The starting design was an antibody Fv directed against a DUF4177 domain-containing protein from Eubacteriales. Residues are numbered sequentially along each chain, not by an antibody scheme.

Target sequence: MTYKTIVIDQVKKAKKLAMEIENKANEMAKSDWELVTFSTVASGKAVLVFRTQNDAAAEPEKEETPATKENDGTEK

Starting design: VH: QVQLQESGPGLVKPSETLSLTCAVSGYSVSSFYALGWIRQPPGKGLEWIGSIFHRGRTNYNPSLKSRVTISVDTSKNQFSLKLSSVTAADTAVYYCAGEKFGPSSFDNWGQGTLVTVSS VL: QSVLTQPPSVSAAPGQKVTISCSGSSSNIGSNLVSWYQQLPGTAPKLLIYDSNKRPSGIPDRFSGSKSGTSATLGITGLQTGDEADYYCGTRDSRGIWVFGGGTKLEIK

Modelled complex:
């Protein structure tokens, strides 16, 4: 799991800040980055925290079934 | 600074596969939001070929999708383009580019390399 | 035939101001952030405007961008001969597919 942060600044009005957060989150989502949280700070700034989904990052080509077949050999 | 540089054959025969590599220096290929290939036929505009995102997910121009593969080699800090079954229409300058500072723009570009498809 | 429509060329005298339009649709410019690229003769494109109206470091403030509805506009004031270039708008559409305008040649006369 990898995280990145982006700063939005100089946004005084709540409606405008909400719009900028939404626009940035939607653009980041097109590159597989999910908004995790944000926090506003003094002076009309917000820090947004994004993470990227880990496609089991290094997982090889998809195998047909990962599960171990339970074979309880219960003799039945 | 960050630099991107394309390399590969400048001449490719029709029906063969165009293969290019972009070497990245000054920044890890794993740290870009996305890495992309854009081409420009002589005297014409820009056409996006496709992009590869963090950890390998790809998105391709629908008009080229059946012929395009983009991949990353993190150990060499490179990413590559393969375009199969080329024709004269694939003659263009090919650019590699990166979305380093955010995902809404190509903020780093290579110098471009001309690939001519000709017999 | 580009998805985003730009005038093929514009011209102006040194010191003057010019605007370059980029017209799209609700599924691209109307819902997404726009970027602008400058391509000087014989060179690679260079990012000029990102997020519709923001300048990267090193781009002078005589370059500006705006977006309204399904259109975007690049403004250049104080024109210099070094501004003679092709200018492209670009955006990702709602599917995440990058689309570019056909380019506008700026001539300084």
């Amino acid at each position: 799991m990898t995280y990145k942060t982006i700063v939005i600044d100089q946004v005084k009005k709540a409606k405008k800040l909400a719009m900028e957060i939404e626009n940035k989150a939607n653009e980041m989502a097109k590159s597989d980055w999910e908004l995790v949280t944000f926090s506003t700070v003094a002076s009309g700034k917000a820090v947004l925290v994004f993470r990227t989904q880990n496609d089991a990052a290094a997982e090889p080509e998809k195998e047909e079934t990962p599960a171990t077949k339970e074979n309880d050999g219960t003799e039945k | 600074q960050v630099q991107l540089q394309e390399s590969g054959p400048g001449l490719v025969k029709p029906s063969e596969t165009l293969s290019l590599t972009c070497a990245v220096s000054g920044y890890s290929v794993s740290s870009f939001y996305a890495l992309g290939w854009i081409r420009q036929p002589p005297g014409k505009g820009l056409e996006w070929i496709g992009s590869i995102f963090h950890r390998g997910r790809t998105n391709y121009n629908p008009s080229l999708k059946s012929r395009v593969t983009i991949s990353v080699d993190t150990s060499k800090n490179q990413f590559s383009l393969k375009l199969s079954s080329v024709t004269a229409a694939d003659t263009a300058v090919y650019y590699c580019a990166g979305e380093k500072f955010g995902p809404s723009s190509f903020d780093n570009w290579g110098q471009g390399t001309l690939v001519t498809v000709s017999s | 035939q580009s998805v985003l429509t730009q005038p093929p060329s514009v011209s102006a005298a040194p010191g003057q101001k010019v605007t370059i339009s980029c017209s799209g649709s609700s599924s691209n410019i109307g819902s997404n952030l726009v970027s602008w690229y400058q391509q000087l003769p014989g060179t690679a494109p260079k990012l000029l405007i990102y997020d519709s109206n923001k300048r990267p470091s090193g781009i002078p403030d005589r370059f500006s961008g705006s977006k309204s509805g399904t259109s975007a506009t690049l403004g250049i004031t104080g024109l210099q001969t070094g501004d003679e270039a092709d200018y492209y708008c670009g955006t990702r559409d709602s599917r995440g597919i990058w689309v570019f305008g056909g380019g506008t040649k700026l001539e300084i006369k």

VH lay across the target's strands and the end of an adjoining helix. VH Tyr33 and His54 packed around target Trp33, and VH Arg57 formed a salt bridge with target Asp32. VL met the charged face of the helix, pairing Asp51 with target Lys24 and Arg92 with target Glu27. All structures and outcomes described here were computed, and none was confirmed by experiment.

## Variant 1

VH p.Phe53Leu + p.Glu99Arg + p.Pro103Gln replaced a ring resting on target Ser31, an acid with no stable contact, and a proline packed against target Glu27 and Met28. The variant was predicted to bind far worse than the starting design. It could not be placed reliably on the target, and no single mutation could be blamed.

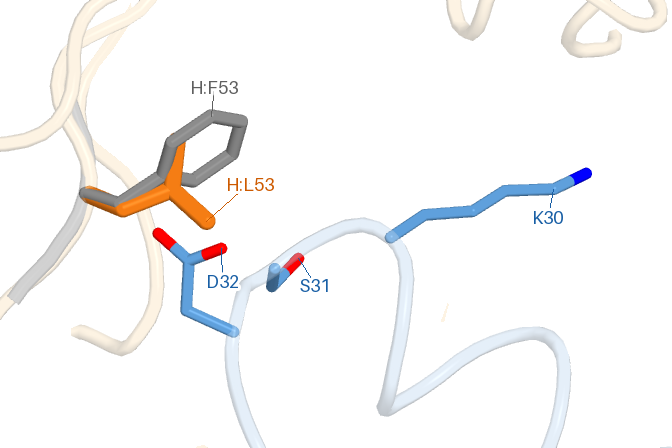
VH p.Phe53Leu near target Lys30, Ser31 and Asp32, with the old side chain gray, the new one orange and target residues blue. Each close-up shows one of several predicted models, with close polar atoms joined by dashes; the text goes by what most predictions agree on, which may be fewer bonds.

## Variant 2

VL p.Lys54Gln neutralized a CDR-L2 lysine that only grazed target Glu20. Computed binding went down. The binding mode became uncertain, suggesting that a positive charge near this glutamate mattered despite the light contact.

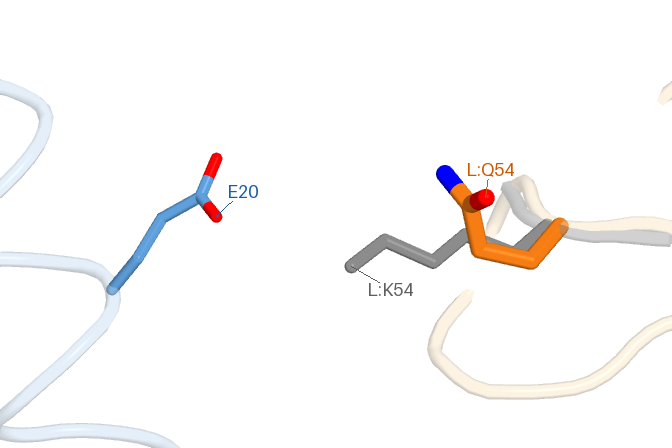
VL p.Lys54Gln beside target Glu20.

## Variant 3

VH p.Ser31Glu + VH p.Pro103Leu + VL p.Arg92Asn altered a serine with a backbone hydrogen bond to target Lys4, the proline on the helix, and an arginine contacting target Glu27, Lys30 and Ser31. The combination was predicted to be damaging. No dependable pose emerged. Loss of the arginine's salt bridge was a plausible cause, but was not tested alone.

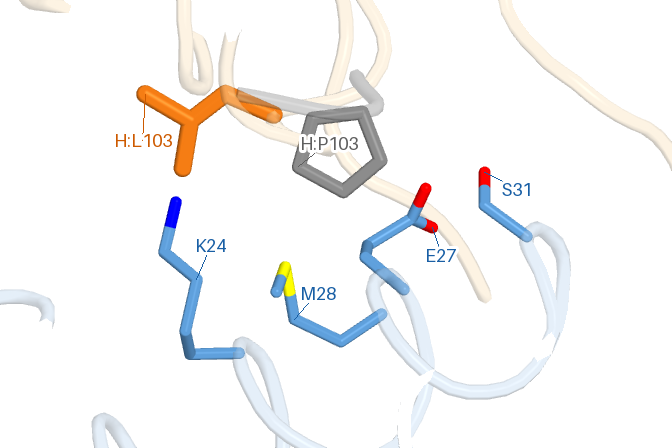
VH p.Pro103Leu with target Lys24, Glu27, Met28 and Ser31.

## Variant 4

VL p.Gly96Ile added a branched side chain where CDR-L3 brushed target Lys30. This was predicted to boost binding, and the variant became the running best. The isoleucine also met Lys30 only lightly, but the Fv shifted: VH Tyr33 moved from target Lys4 toward target Ser31, and VL Asn32 lost its hydrogen bond to target Lys30. The benefit may have come from a less flexible loop.

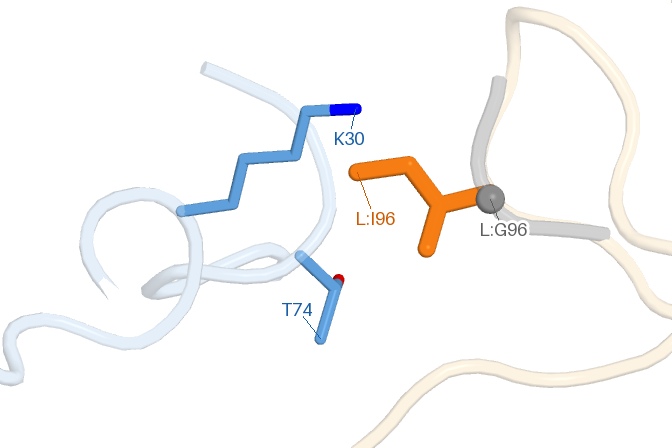
VL p.Gly96Ile with target Lys30 and Thr74.

## Variant 5

VL p.Asn32Ser shortened a CDR-L1 residue that now had no regular partner. Computed binding went up, and the mutation was retained. The serine hydrogen-bonded to target Glu27, while the pose moved and VH Tyr33 returned to target Lys4. The short hydroxyl side chain probably fitted beside the glutamate better than the amide.

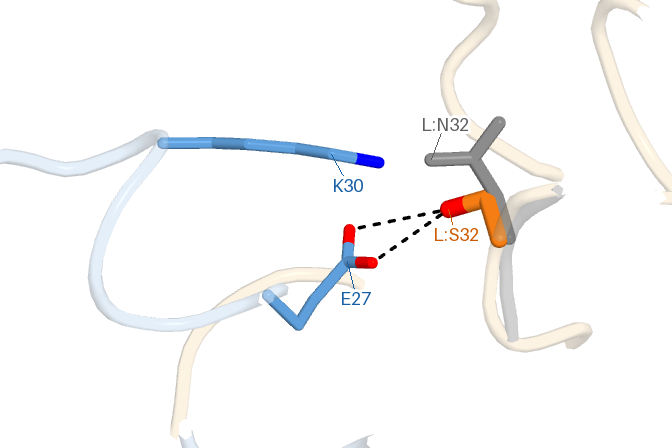
VL p.Asn32Ser with target Glu27 and Lys30.

## Variant 6

VH p.Ser31Gly removed the side chain of a residue whose backbone bonded to target Lys4. The mutation was predicted to be tolerated, without gain, and was not kept. The bond survived a shift in pose, as expected for a main-chain contact.

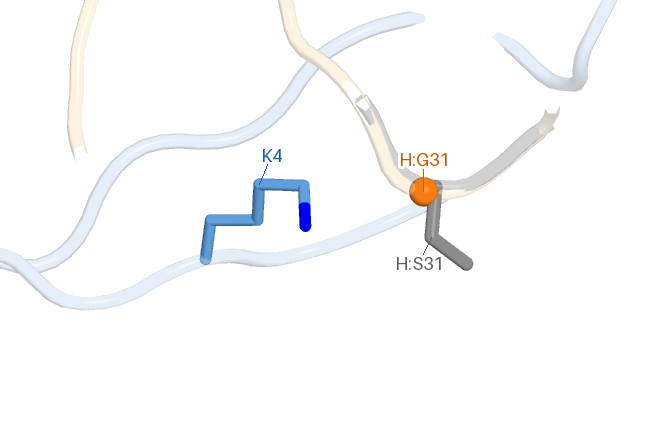
VH p.Ser31Gly beside target Lys4.

## Variant 7

In VH p.Tyr33Lys + p.Arg55Lys + p.Phe101Leu, the tyrosine had packed on target Lys4, Met28 and Trp33, the arginine on target Gln53, and the phenylalanine on target Lys76. Together these were predicted to diminish binding sharply. The complex could not be modelled with confidence. One possible cause was the new positive charge in a largely nonpolar patch next to target Lys4.

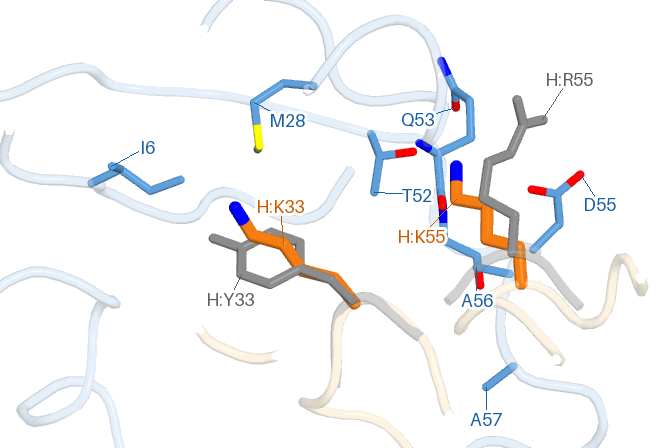
VH p.Arg55Lys + p.Tyr33Lys with target residues including Ile6, Met28 and Gln53.

## Variant 8

VH p.Ala34Gly + VL p.Ser52Asn changed residues that made no lasting contact with the target. The pair was predicted to be advantageous, and both were carried forward. Neither new residue engaged the target, but in a shifted pose VH Pro103 reached target Ser31 and VH Ser104 lost a hydrogen bond to target Glu27. These contacts did not readily explain the gain.

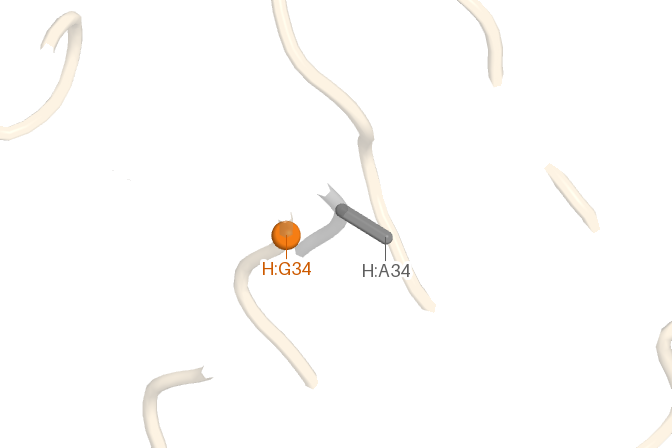
VH p.Ala34Gly, with no target residue close enough to be drawn.

## Variant 9

VH p.Tyr33Phe + VL p.Ile96Val trimmed a tyrosine lying against target Lys4, Ile6, Met28 and Trp33 and an isoleucine now packed on target Lys30. Computed binding was essentially unchanged, so the running best stood. Phenylalanine kept the same partners in an adjusted pose, suggesting that the hydroxyl was dispensable, while valine scarcely reached Lys30.

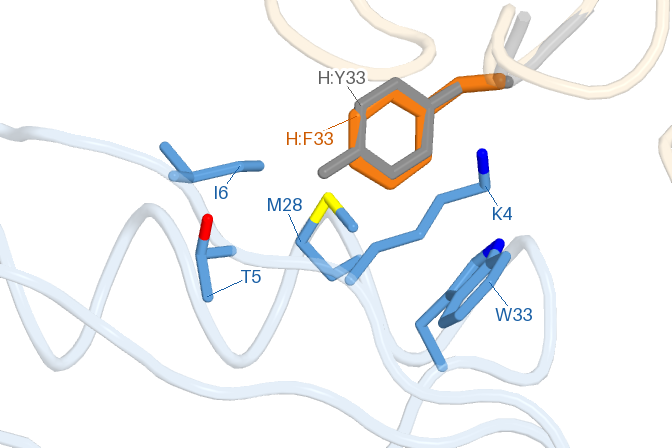
VH p.Tyr33Phe with target Lys4, Ile6, Met28 and Trp33.

## Variant 10

VL p.Ile96Gly restored the original glycine in place of the side chain resting on target Lys30. The revertant was predicted to bind worse. That contact disappeared, the pose moved, and VL Ser32 lost its bond to target Glu27. The isoleucine therefore appeared to help seat VL on the helix.

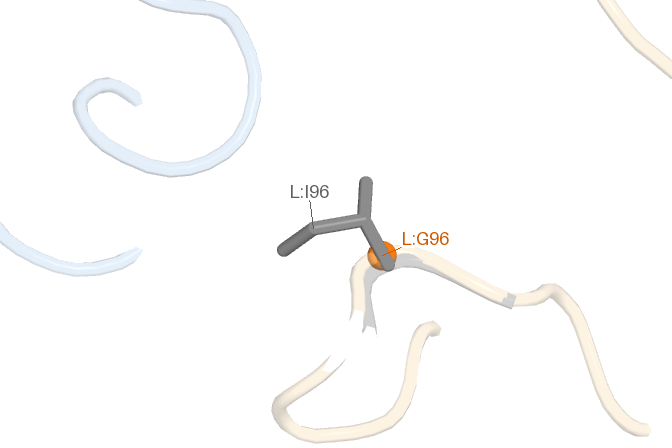
VL p.Ile96Gly, with no target residue within drawing range.

## Variant 11

VH p.Tyr33Asp + VL p.Lys54Asn + VL p.Ile96Tyr replaced the tyrosine in the nonpolar patch, the isoleucine on target Lys30, and a lysine that by now paired with target Glu20 and bonded to the backbone of target Asp9 and Gln10. Computed binding went down steeply. No credible placement was found. An acid against nonpolar residues, the lost salt bridge and a bulky ring in CDR-L3 could each have contributed.

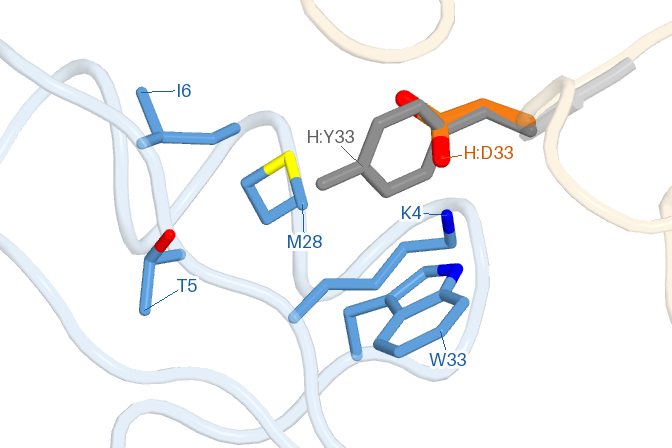
VH p.Tyr33Asp with target Lys4, Ile6, Met28 and Trp33.

## Variant 12

VH p.Tyr33Gln + VH p.Ser104Gly + VL p.Lys54Leu changed the same tyrosine and lysine, along with a serine that bonded to target Lys24 and lay against target Glu27. The set was predicted to be severely damaging. Its pose was unresolved. As in variant 11, a polar residue at VH 33 coincided with an uncharged one at VL 54, so their effects could not be separated.

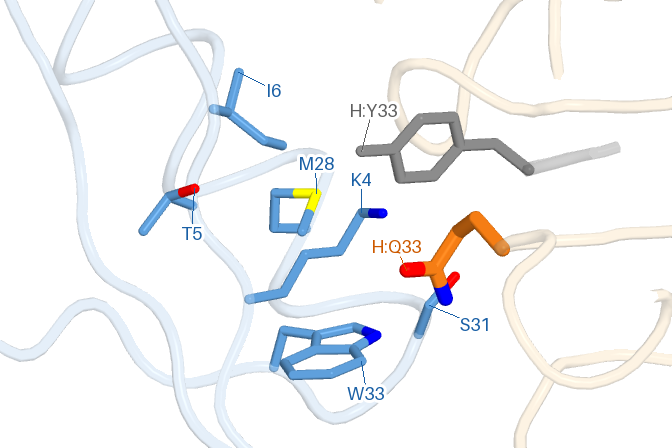
VH p.Tyr33Gln with target residues including Lys4, Ile6, Met28 and Trp33.

## Variant 13

VH p.Arg55Tyr + VL p.Ser32Asn replaced an arginine that skimmed target Gln53, Asn54, Asp55 and Ala58 and the serine bonded to target Glu27. This variant was predicted to bind much worse. The Fv moved, with the tyrosine packing on target Asn54 and the asparagine bonding to target Lys30. In light of variant 5, giving up the serine probably explained part of the decline.

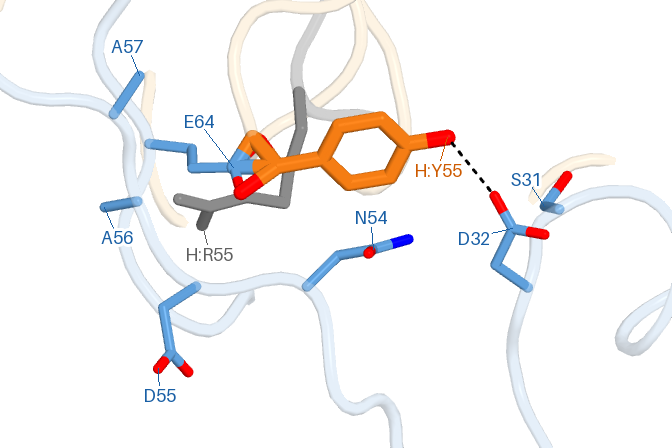
VH p.Arg55Tyr with target residues including Asp32, Asn54 and Asp55.

## Variant 14

VH p.Tyr33Ile + p.Arg55Ser + p.Lys100Thr changed the tyrosine in the nonpolar patch, the loosely engaged arginine, and a lysine without a consistent partner. The combination was predicted to bind better and became the running best. Ile33 packed on target Lys4 and Met28 and made a backbone hydrogen bond to target Trp33. Ser55 bonded to target Asp32, and Thr100 grazed target Lys4 and Ile6. Smaller side chains may have let CDR-H2 settle closer, since VH Phe53 gained contact with target Ser31, and VH His54 with target Thr2 and Thr52. No mutation could be credited individually.

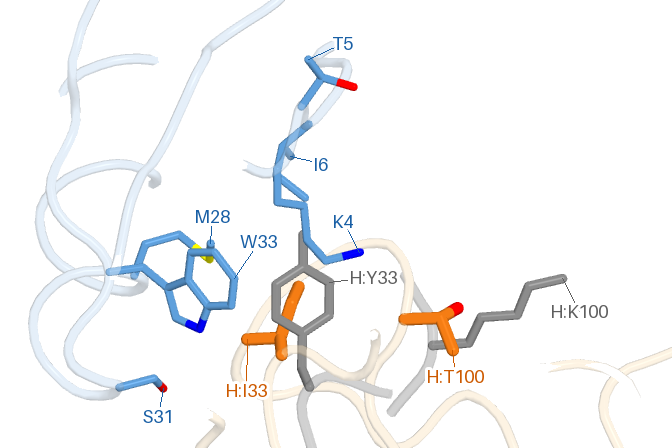
VH p.Tyr33Ile + p.Lys100Thr with target residues including Lys4, Ile6, Met28 and Trp33.

## Variant 15

VH p.Arg57Gly removed the side chain that packed on target Asp32 and formed a salt bridge with it. This was predicted to diminish binding greatly. Glycine made no persistent contact, the pose shifted, and VH His54 left target Thr2 for target Asp55 and Ala56. The arginine had apparently anchored CDR-H2.

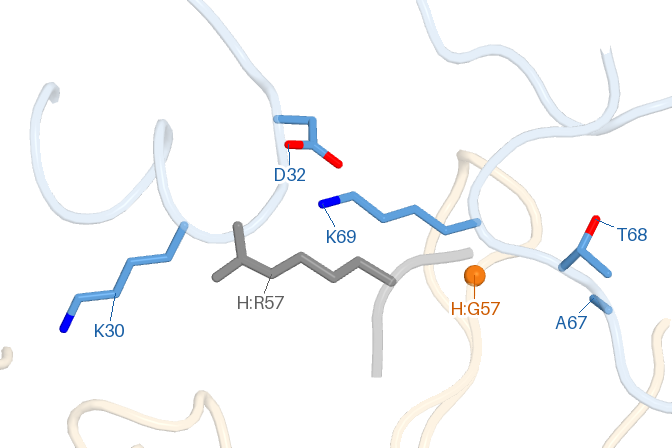
VH p.Arg57Gly with target residues including Lys30 and Asp32.

## Variant 16

VH p.Phe53Tyr + p.Pro103Leu altered the ring on target Ser31 and the proline against target Lys24, Glu27 and Met28. Computed binding stayed about level, and neither mutation was adopted. Tyrosine kept the Ser31 contact, whereas leucine only brushed Lys24. New bonds from VH Gly102 and Ser104 to target Lys24 may have offset lost contacts with target Glu27.

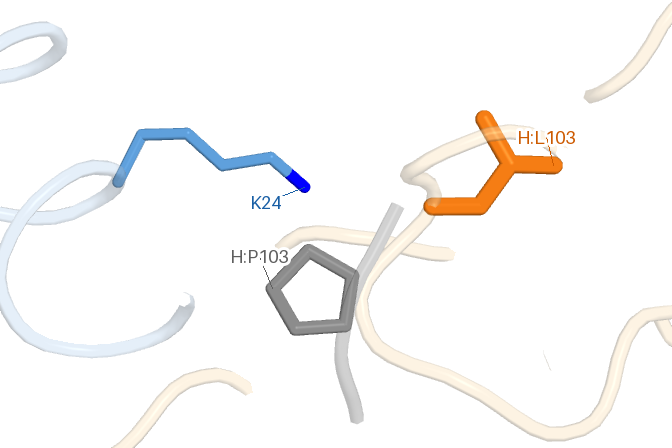
VH p.Pro103Leu beside target Lys24.

## Final design and target preferences

Variant 14 was the overall best. It carried VH p.Tyr33Ile + p.Ala34Gly + p.Arg55Ser + p.Lys100Thr and VL p.Asn32Ser + p.Ser52Asn + p.Gly96Ile. Its interface was modelled with confidence, and it was predicted to bind far better than the starting design.

Final design: VH: QVQLQESGPGLVKPSETLSLTCAVSGYSVSSFIGLGWIRQPPGKGLEWIGSIFHSGRTNYNPSLKSRVTISVDTSKNQFSLKLSSVTAADTAVYYCAGETFGPSSFDNWGQGTLVTVSS VL: QSVLTQPPSVSAAPGQKVTISCSGSSSNIGSSLVSWYQQLPGTAPKLLIYDNNKRPSGIPDRFSGSKSGTSATLGITGLQTGDEADYYCGTRDSRIIWVFGGGTKLEIK

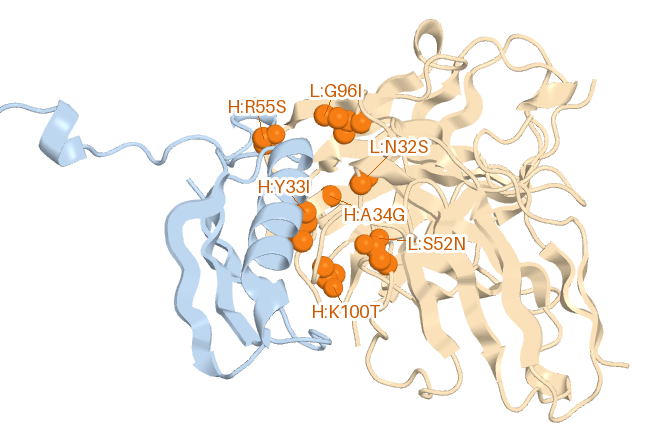
The final complex, with the target pale blue, the binder pale orange and side chains that differ from the start as orange spheres.

The predictions favored positive charges opposite the target's acids: VH Arg57 at Asp32, VL Lys54 at Glu20 and, with weaker support, VL Arg92 at Glu27. They also favored a small hydroxyl at VL 32 for target Glu27 and a branched nonpolar residue at VL 96 against target Lys30. The patch around target Lys4, Met28 and Trp33 suited an aromatic or aliphatic residue at VH 33, with VH His54 alongside. Serine at VH 55 appeared compatible with target Asp32, and VH 31, which bonded through its backbone, could do without a side chain.

The predictions argued against glycine at VH 57 or VL 96, asparagine at VL 32 and loss of the charge at VL 54. Charged or amide side chains at VH 33 also appeared unfavorable, although these were tested only alongside other mutations.